A minibinder against Chlamydia biotin synthetase

The binder covers an exposed strand edge near the N-terminus of Chlamydia biotin synthetase, along with the adjacent helix and loop and a few residues from helices near the C-terminus. The structures and outcomes described here are computed predictions, with no experimental confirmation.

Target sequence: MKVIYYEVAKTPSTNTEAKRLMHLWDPYALTVVTTKHQTAGKGKFGKSWKSSPKDLLATFCFFLKVQDLDLSQLFRLGTEAVLMLTQELHIKASIKWPNDVLVHNKKLCGVLCETLPSQRHLGVALGIGINVNTPKEILDAIDQPAISLQAILGEEVDVGGLLEKLTTQIIQILRVHIADMLATQTDFRKI

Starting binder, 64 residues: MEVIRVVYPGGGYEKLKMYVKLAVRNEATKEQLKKGLKAAKKLYKKIPSKENKELIKYFEKKLK

This is the structural model for those sequences.
Amino acid sequence: MKVIYYEVAKTPSTNTEAKRLMHLWDPYALTVVTTKHQTAGKGKFGKSWKSSPKDLLATFCFFLKVQDLDLSQLFRLGTEAVLMLTQELHIKASIKWPNDVLVHNKKLCGVLCETLPSQRHLGVALGIGINVNTPKEILDAIDQPAISLQAILGEEVDVGGLLEKLTTQIIQILRVHIADMLATQTDFRKI
Amino acid sequence: MEVIRVVYPGGGYEKLKMYVKLAVRNEATKEQLKKGLKAAKKLYKKIPSKENKELIKYFEKKLK
């Protein structure tokens, strides 16, 4: 599977930017929208997502040909990918259903999945925010106990390298668990 | 696995993004690849990042 990363310097959120770029999404390539600066970061239930330039902020964009997929299954794709990533780092993590990943009972990651209608397909914007090298003052401003990978590991983490690993886990989950639901380029050519 | 990266300022470069998509799909014409290269050089002048330099090289390779 090919990957196209679109990094925008500043955006309200990666989900917002991903939706704006929907005409560029490709069934044969995973489109990944990233930024170092969100001005209006979104969480579930109308909550905000606070972040820094040293964090991972990405929206994974793909199409499904299945109309009946439950949103909880899509949130699970995101949280499971992050769990696999934490396992690679030898970090014990847990899911706070439906959309949070915790370490030591503190929030490490939030997932926000949004769906978009597209004729015969369902567009998915799978937003993932990870506290990677989050400054303490930002962690302390989060409305619940929060932790970063840097705090857990005792050293600064390469955000770009982490994004590549996370992208690999997303691709693996897409291919193994929902491959028959993924739209293909052939379906889009008929439109 | 082919991986392409584009760094842009916050809006614009919509034609470049389309040329990248076509090039990744091996569906770009020679003319579209030339337009993509020109646009990638403009983006690099605005944002002289490693990613945008590699994007120029990507289009140059596709044109060979």

The binder's first strand pairs with the target's strand through backbone hydrogen bonds, running from target Val3 to Ala9. The binder's first helix lies alongside, facing target Tyr6, Arg20, Leu21 and Leu24. Each design makes one mutation in the reference, meaning the best binder so far, and is compared with it.

The first design changes valine 7 to isoleucine in the binder's strand, where the valine packs against target Glu7. The mutation is predicted to weaken binding. No reliable pose emerges for the complex, so there are no contacts to explain the loss, and the starting binder remains the reference.

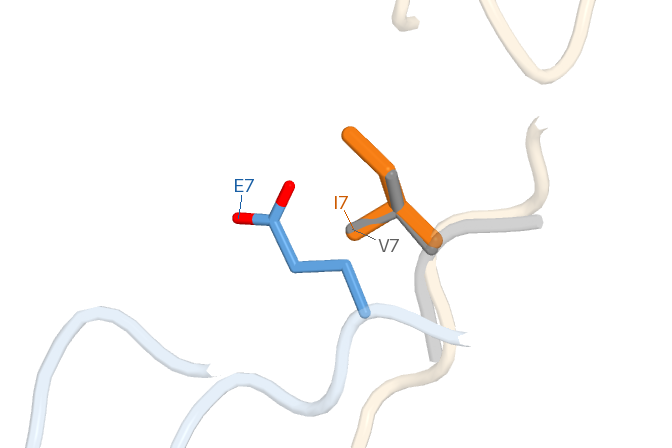
Valine 7 to isoleucine beside target Glu7, with the old side chain in gray, the new one in orange and target residues in blue. Only one of the repeated predictions is pictured each time, with dashes for its possible hydrogen bonds; a bond that most other predictions lack is treated as absent in the text.

Methionine 18 to glutamate alters a position in the binder's first helix that only grazes target His23 and Leu24. This mutation should make binding tighter, according to the prediction, and it enters the reference. The glutamate just brushes Leu24, while an unfavorable approach between binder Glu51 and target Glu7 disappears. A charged side chain may suit this peripheral position, but the local contacts do not explain the gain.

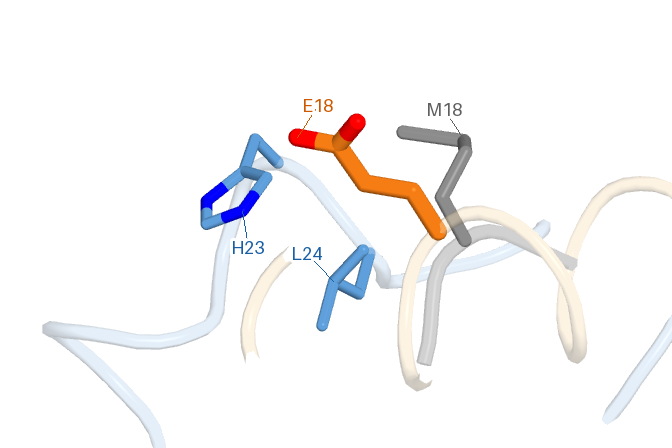
Methionine 18 to glutamate, with target His23 and Leu24.

In the binder's strand, arginine 5 to leucine replaces a residue that lies against target Tyr5 and forms a salt bridge with target Glu164. The complex is predicted to form less readily, and the arginine stays. Leucine still packs on Tyr5 but has no charge to offer Glu164, so the missing salt bridge is the likely cause.

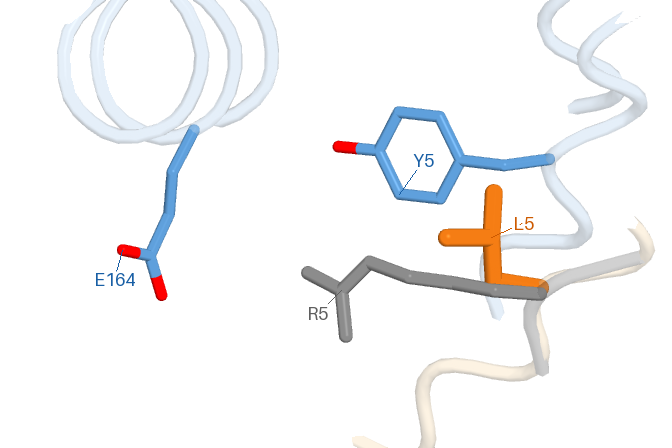
Arginine 5 to leucine, with target Tyr5 and Glu164.

Glutamate 14 to asparagine falls in the binder's first helix, where the glutamate makes a salt bridge with target Arg20. The prediction flags a loss of affinity, and the mutation is dropped. The shorter, neutral asparagine finds no lasting partner, which probably accounts for the result. Binder Glu51 also returns to the vicinity of target Glu7.

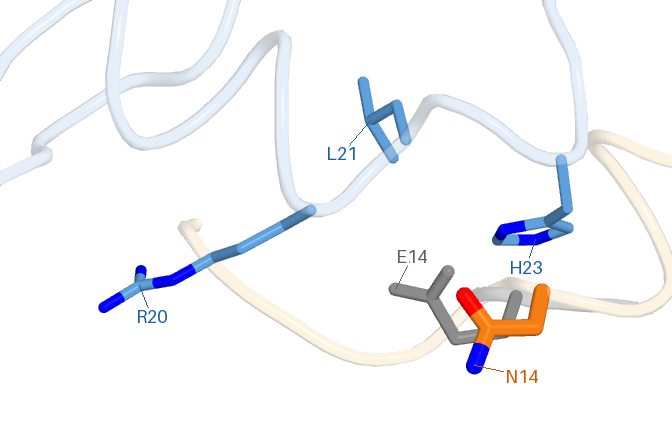
Glutamate 14 to asparagine, with target Arg20, Leu21 and His23.

The next design tries methionine 1 to phenylalanine at the binder's N-terminus, which in the reference rests on target Met1 and Val3. Modelled binding holds steady, so the reference is unchanged. The ring keeps the Met1 contact and trades Val3 for target Ile171, and binder Pro9 gains backbone contacts with target Ala9 and Lys10. These rearrangements seem to bring no net benefit.

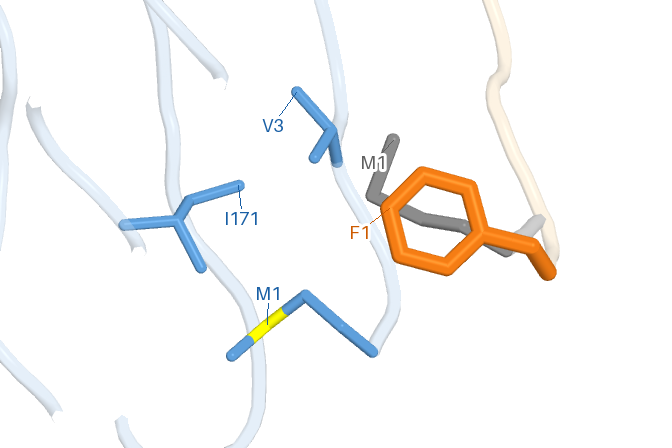
Methionine 1 to phenylalanine, with target Met1, Val3 and Ile171.

Tyrosine 8 to histidine comes at the end of the binder's strand. The tyrosine packs against target Tyr6, Glu7 and Val8, hydrogen bonds to Glu17, and pairs its backbone with Glu7 and Ala9. The expected effect is weaker binding, and the tyrosine is retained. Histidine preserves the backbone bonds and the Val8 contact but loses the other packing and the bond to Glu17, presumably because it is smaller. Binder Lys17 gains a salt bridge with Glu17, which apparently does not compensate.

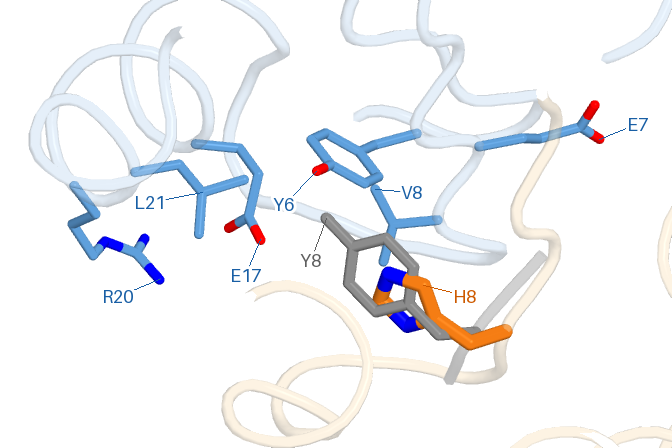
Tyrosine 8 to histidine, with target Tyr6, Glu7, Val8, Glu17, Arg20 and Leu21.

In the middle of the binder's strand, valine 6 to tryptophan replaces a residue that packs on target Tyr6 and makes backbone hydrogen bonds with target Tyr5 and Glu7. The prediction is that binding should be much weaker, and the design is set aside. Tryptophan still touches Tyr6 and bonds to Glu7, but the backbone bond to Tyr5 is gone. Its bulk probably keeps the strands from pairing closely.

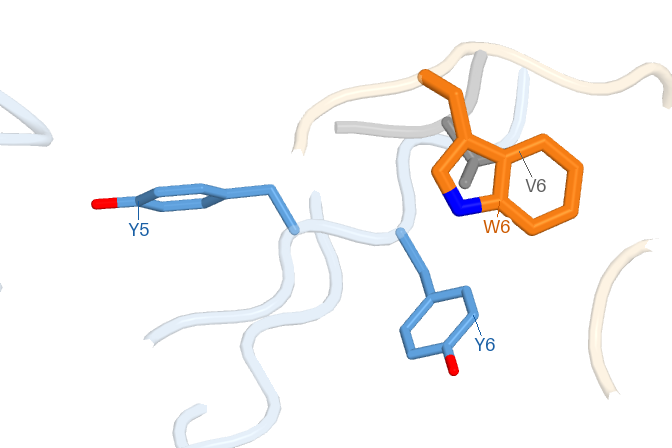
Valine 6 to tryptophan, with target Tyr5 and Tyr6.

Glutamate 14 to serine returns to the binder's salt-bridge partner for target Arg20. The complex is predicted to form far less readily, so the glutamate stays. Like asparagine, serine makes no persistent contact with the target. Both results suggest that this position needs the reach and negative charge to engage Arg20, although the contacts do not show why serine costs so much.

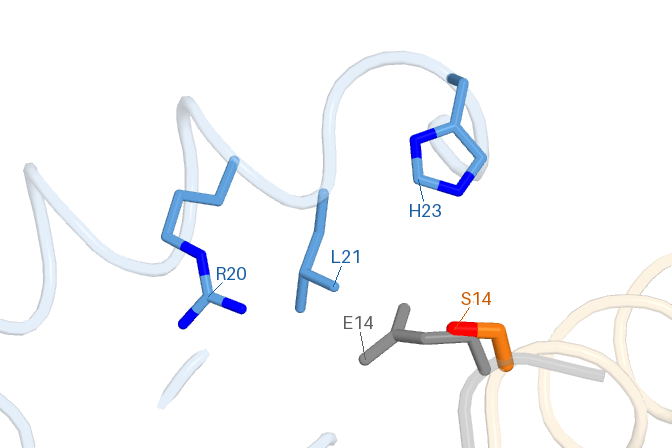
Glutamate 14 to serine, with target Arg20, Leu21 and His23.

One helical turn along the binder is lysine 17 to leucine. The lysine lies across target Tyr6 and Leu24, with its positive charge near that of target Arg20. The prediction flags a gain in affinity, and this design becomes the reference. Leucine packs against Tyr6, Leu21 and Leu24, and binder Glu18 now settles onto Leu24 too. The benefit likely comes from filling a hydrophobic patch while removing the repulsion with Arg20.

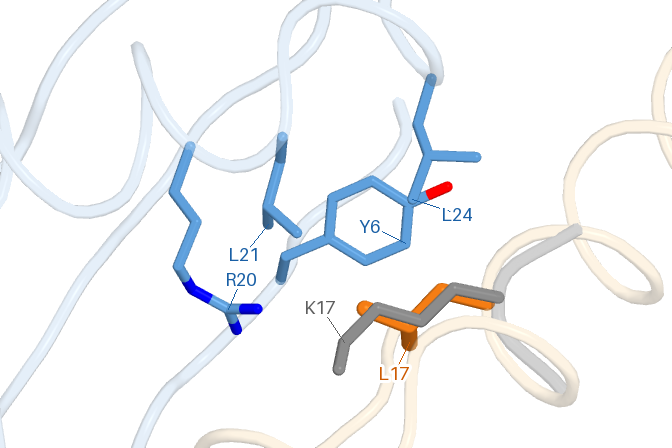
Lysine 17 to leucine, with target Tyr6, Arg20, Leu21 and Leu24.

Another turn along, the design tests lysine 21 to alanine. This binder lysine hydrogen bonds to the backbone of target His23 and Trp25 and packs on Leu24 and Asp26. Modelled binding strengthens, and the mutation is carried forward. Alanine keeps only the Leu24 contact, so the gain is not explained by any new interaction. Possibly the lysine's bonds do not repay the cost of confining a long, charged side chain, whereas alanine is compact and favors a helix.

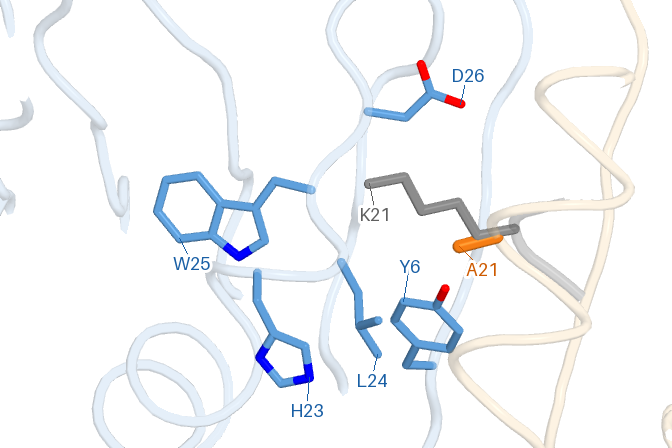
Lysine 21 to alanine, with target Tyr6, His23, Leu24, Trp25 and Asp26.

Valine 6 to isoleucine revisits the binder residue that packs on target Tyr6 and pairs with the backbone of Tyr5 and Glu7. Binding is expected to be about the same, and the reference keeps its valine. Isoleucine reproduces all of these contacts. Taken with the tryptophan result, this suggests room for a slightly larger beta-branched side chain, a shape well suited to strands, but not for a bulky ring system.

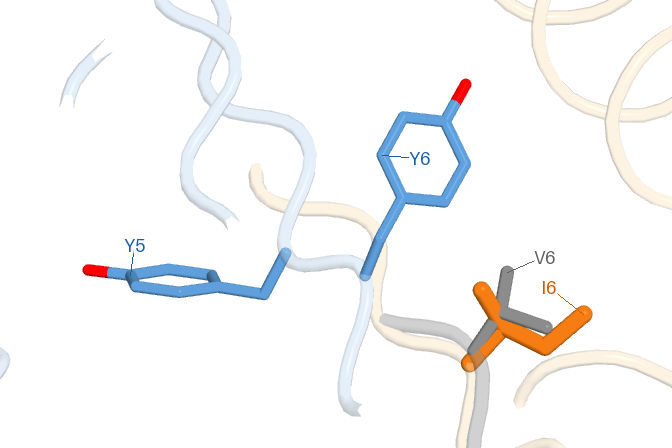
Valine 6 to isoleucine, with target Tyr5 and Tyr6.

Glutamate 27 to lysine reverses a charge in the loop after the binder's first helix, where the glutamate forms a salt bridge with target Arg189. The mutation should make little difference to predicted binding, and it is not adopted. Lysine has no stable contact with the target. The salt bridge may be worth little at the rim of the interface, where water competes for both charges.

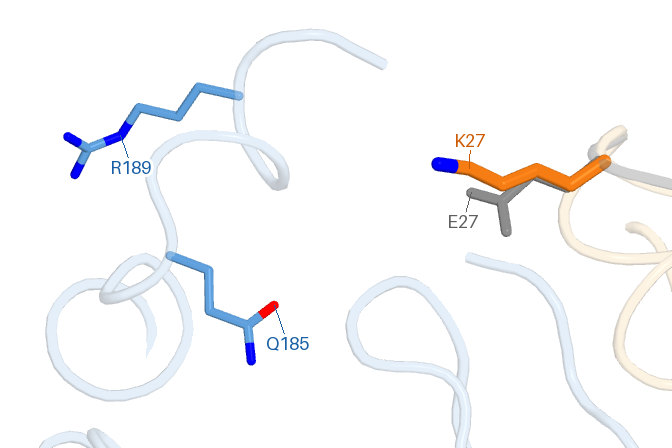
Glutamate 27 to lysine, with target Gln185 and Arg189.

Methionine 1 to threonine changes the binder's first residue, which now packs on target Val3. The complex is predicted to form about as readily, and the methionine remains. Threonine only skims target Met1, Lys2 and Val3. Since both a large aromatic and a small polar residue are tolerated, this terminal side chain probably contributes little.

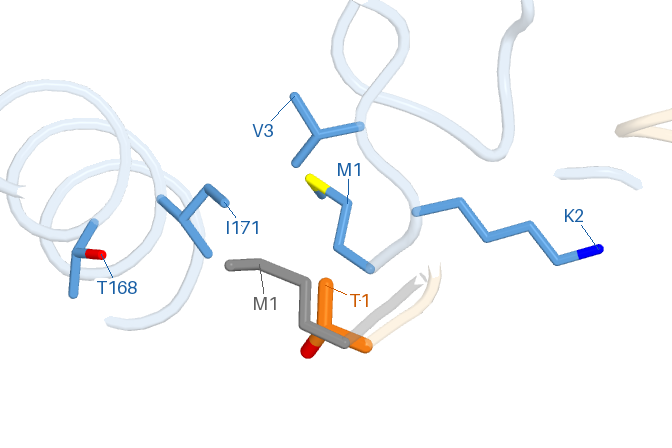
Methionine 1 to threonine, with target Met1, Lys2, Val3, Thr168 and Ile171.

Near the end of the binder's first helix, valine 24 to alanine shortens a residue that packs on target Lys2 and Ile4 and hydrogen bonds to Lys2 through its backbone. The prediction flags no real change in affinity, and the reference stands. Alanine keeps the hydrogen bond and the Ile4 contact but no longer packs on Lys2. Binder Ile4 comes to rest against target Ile4, which may offset the loss.

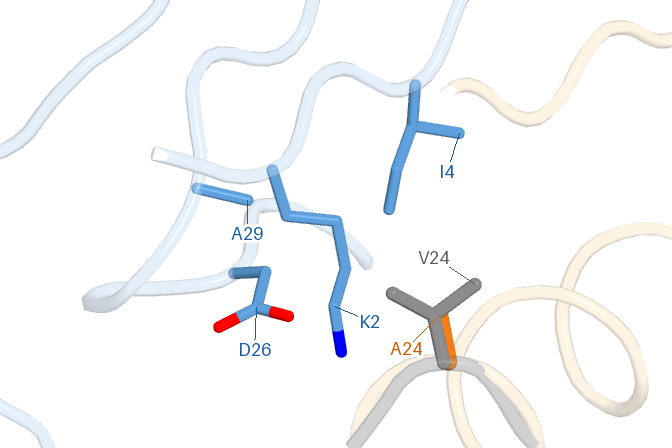
Valine 24 to alanine, with target Lys2, Ile4, Asp26 and Ala29.

Glutamate 27 to tyrosine puts an aromatic residue in place of the binder's salt-bridge partner for target Arg189. Modelled binding stays level, and the glutamate is kept. Tyrosine, like lysine, makes no consistent contact with the target, supporting the inference that this loop position adds little.

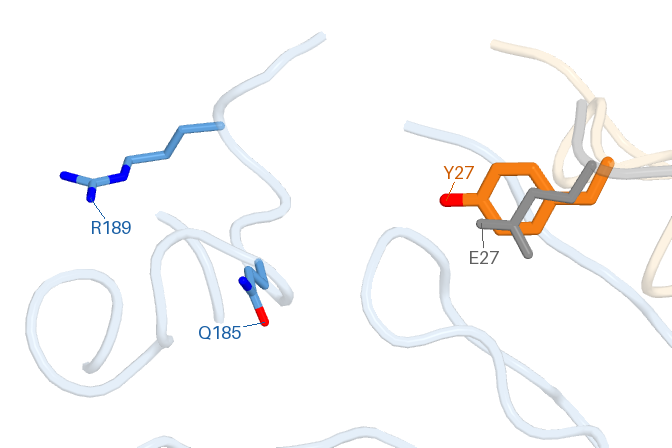
Glutamate 27 to tyrosine, with target Gln185 and Arg189.

The best design overall combines methionine 18 to glutamate, lysine 17 to leucine and lysine 21 to alanine, all in the binder's first helix. It is predicted to bind far better than the starting binder, and its interface is modelled with confidence.

Final sequence: MEVIRVVYPGGGYEKLLEYVALAVRNEATKEQLKKGLKAAKKLYKKIPSKENKELIKYFEKKLK

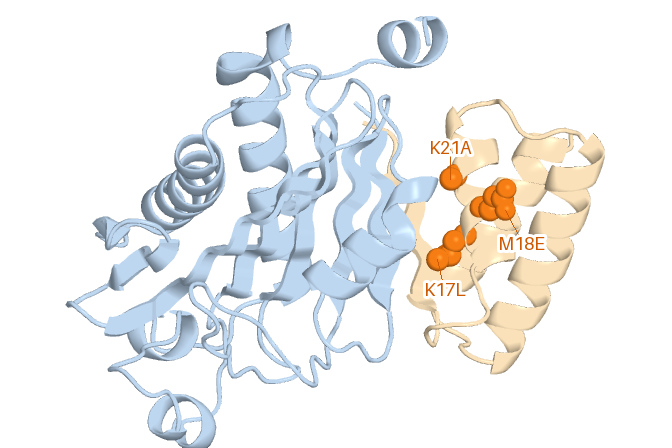
The final complex, with the target in pale blue, the binder in pale orange and the side chains that differ from the start as orange spheres.

Against this target, the predictions favor a binder strand that pairs closely with the exposed edge from target Val3 to Ala9. That strand does best with valine or isoleucine at position 6, valine at 7, and a tyrosine at 8 that reaches target Glu17. Two charged anchors appear to matter: binder Arg5 for target Glu164, and binder Glu14 for target Arg20. In the helix, the predictions favor leucine at 17 on the patch formed by target Tyr6, Leu21 and Leu24, a small alanine at 21, and glutamate over methionine at 18. Binder positions 1, 24 and 27 tolerate the replacements tried. The predictions argue against crowding the paired strands, shrinking Tyr8, neutralizing either anchor, or placing lysine at 17 or 21.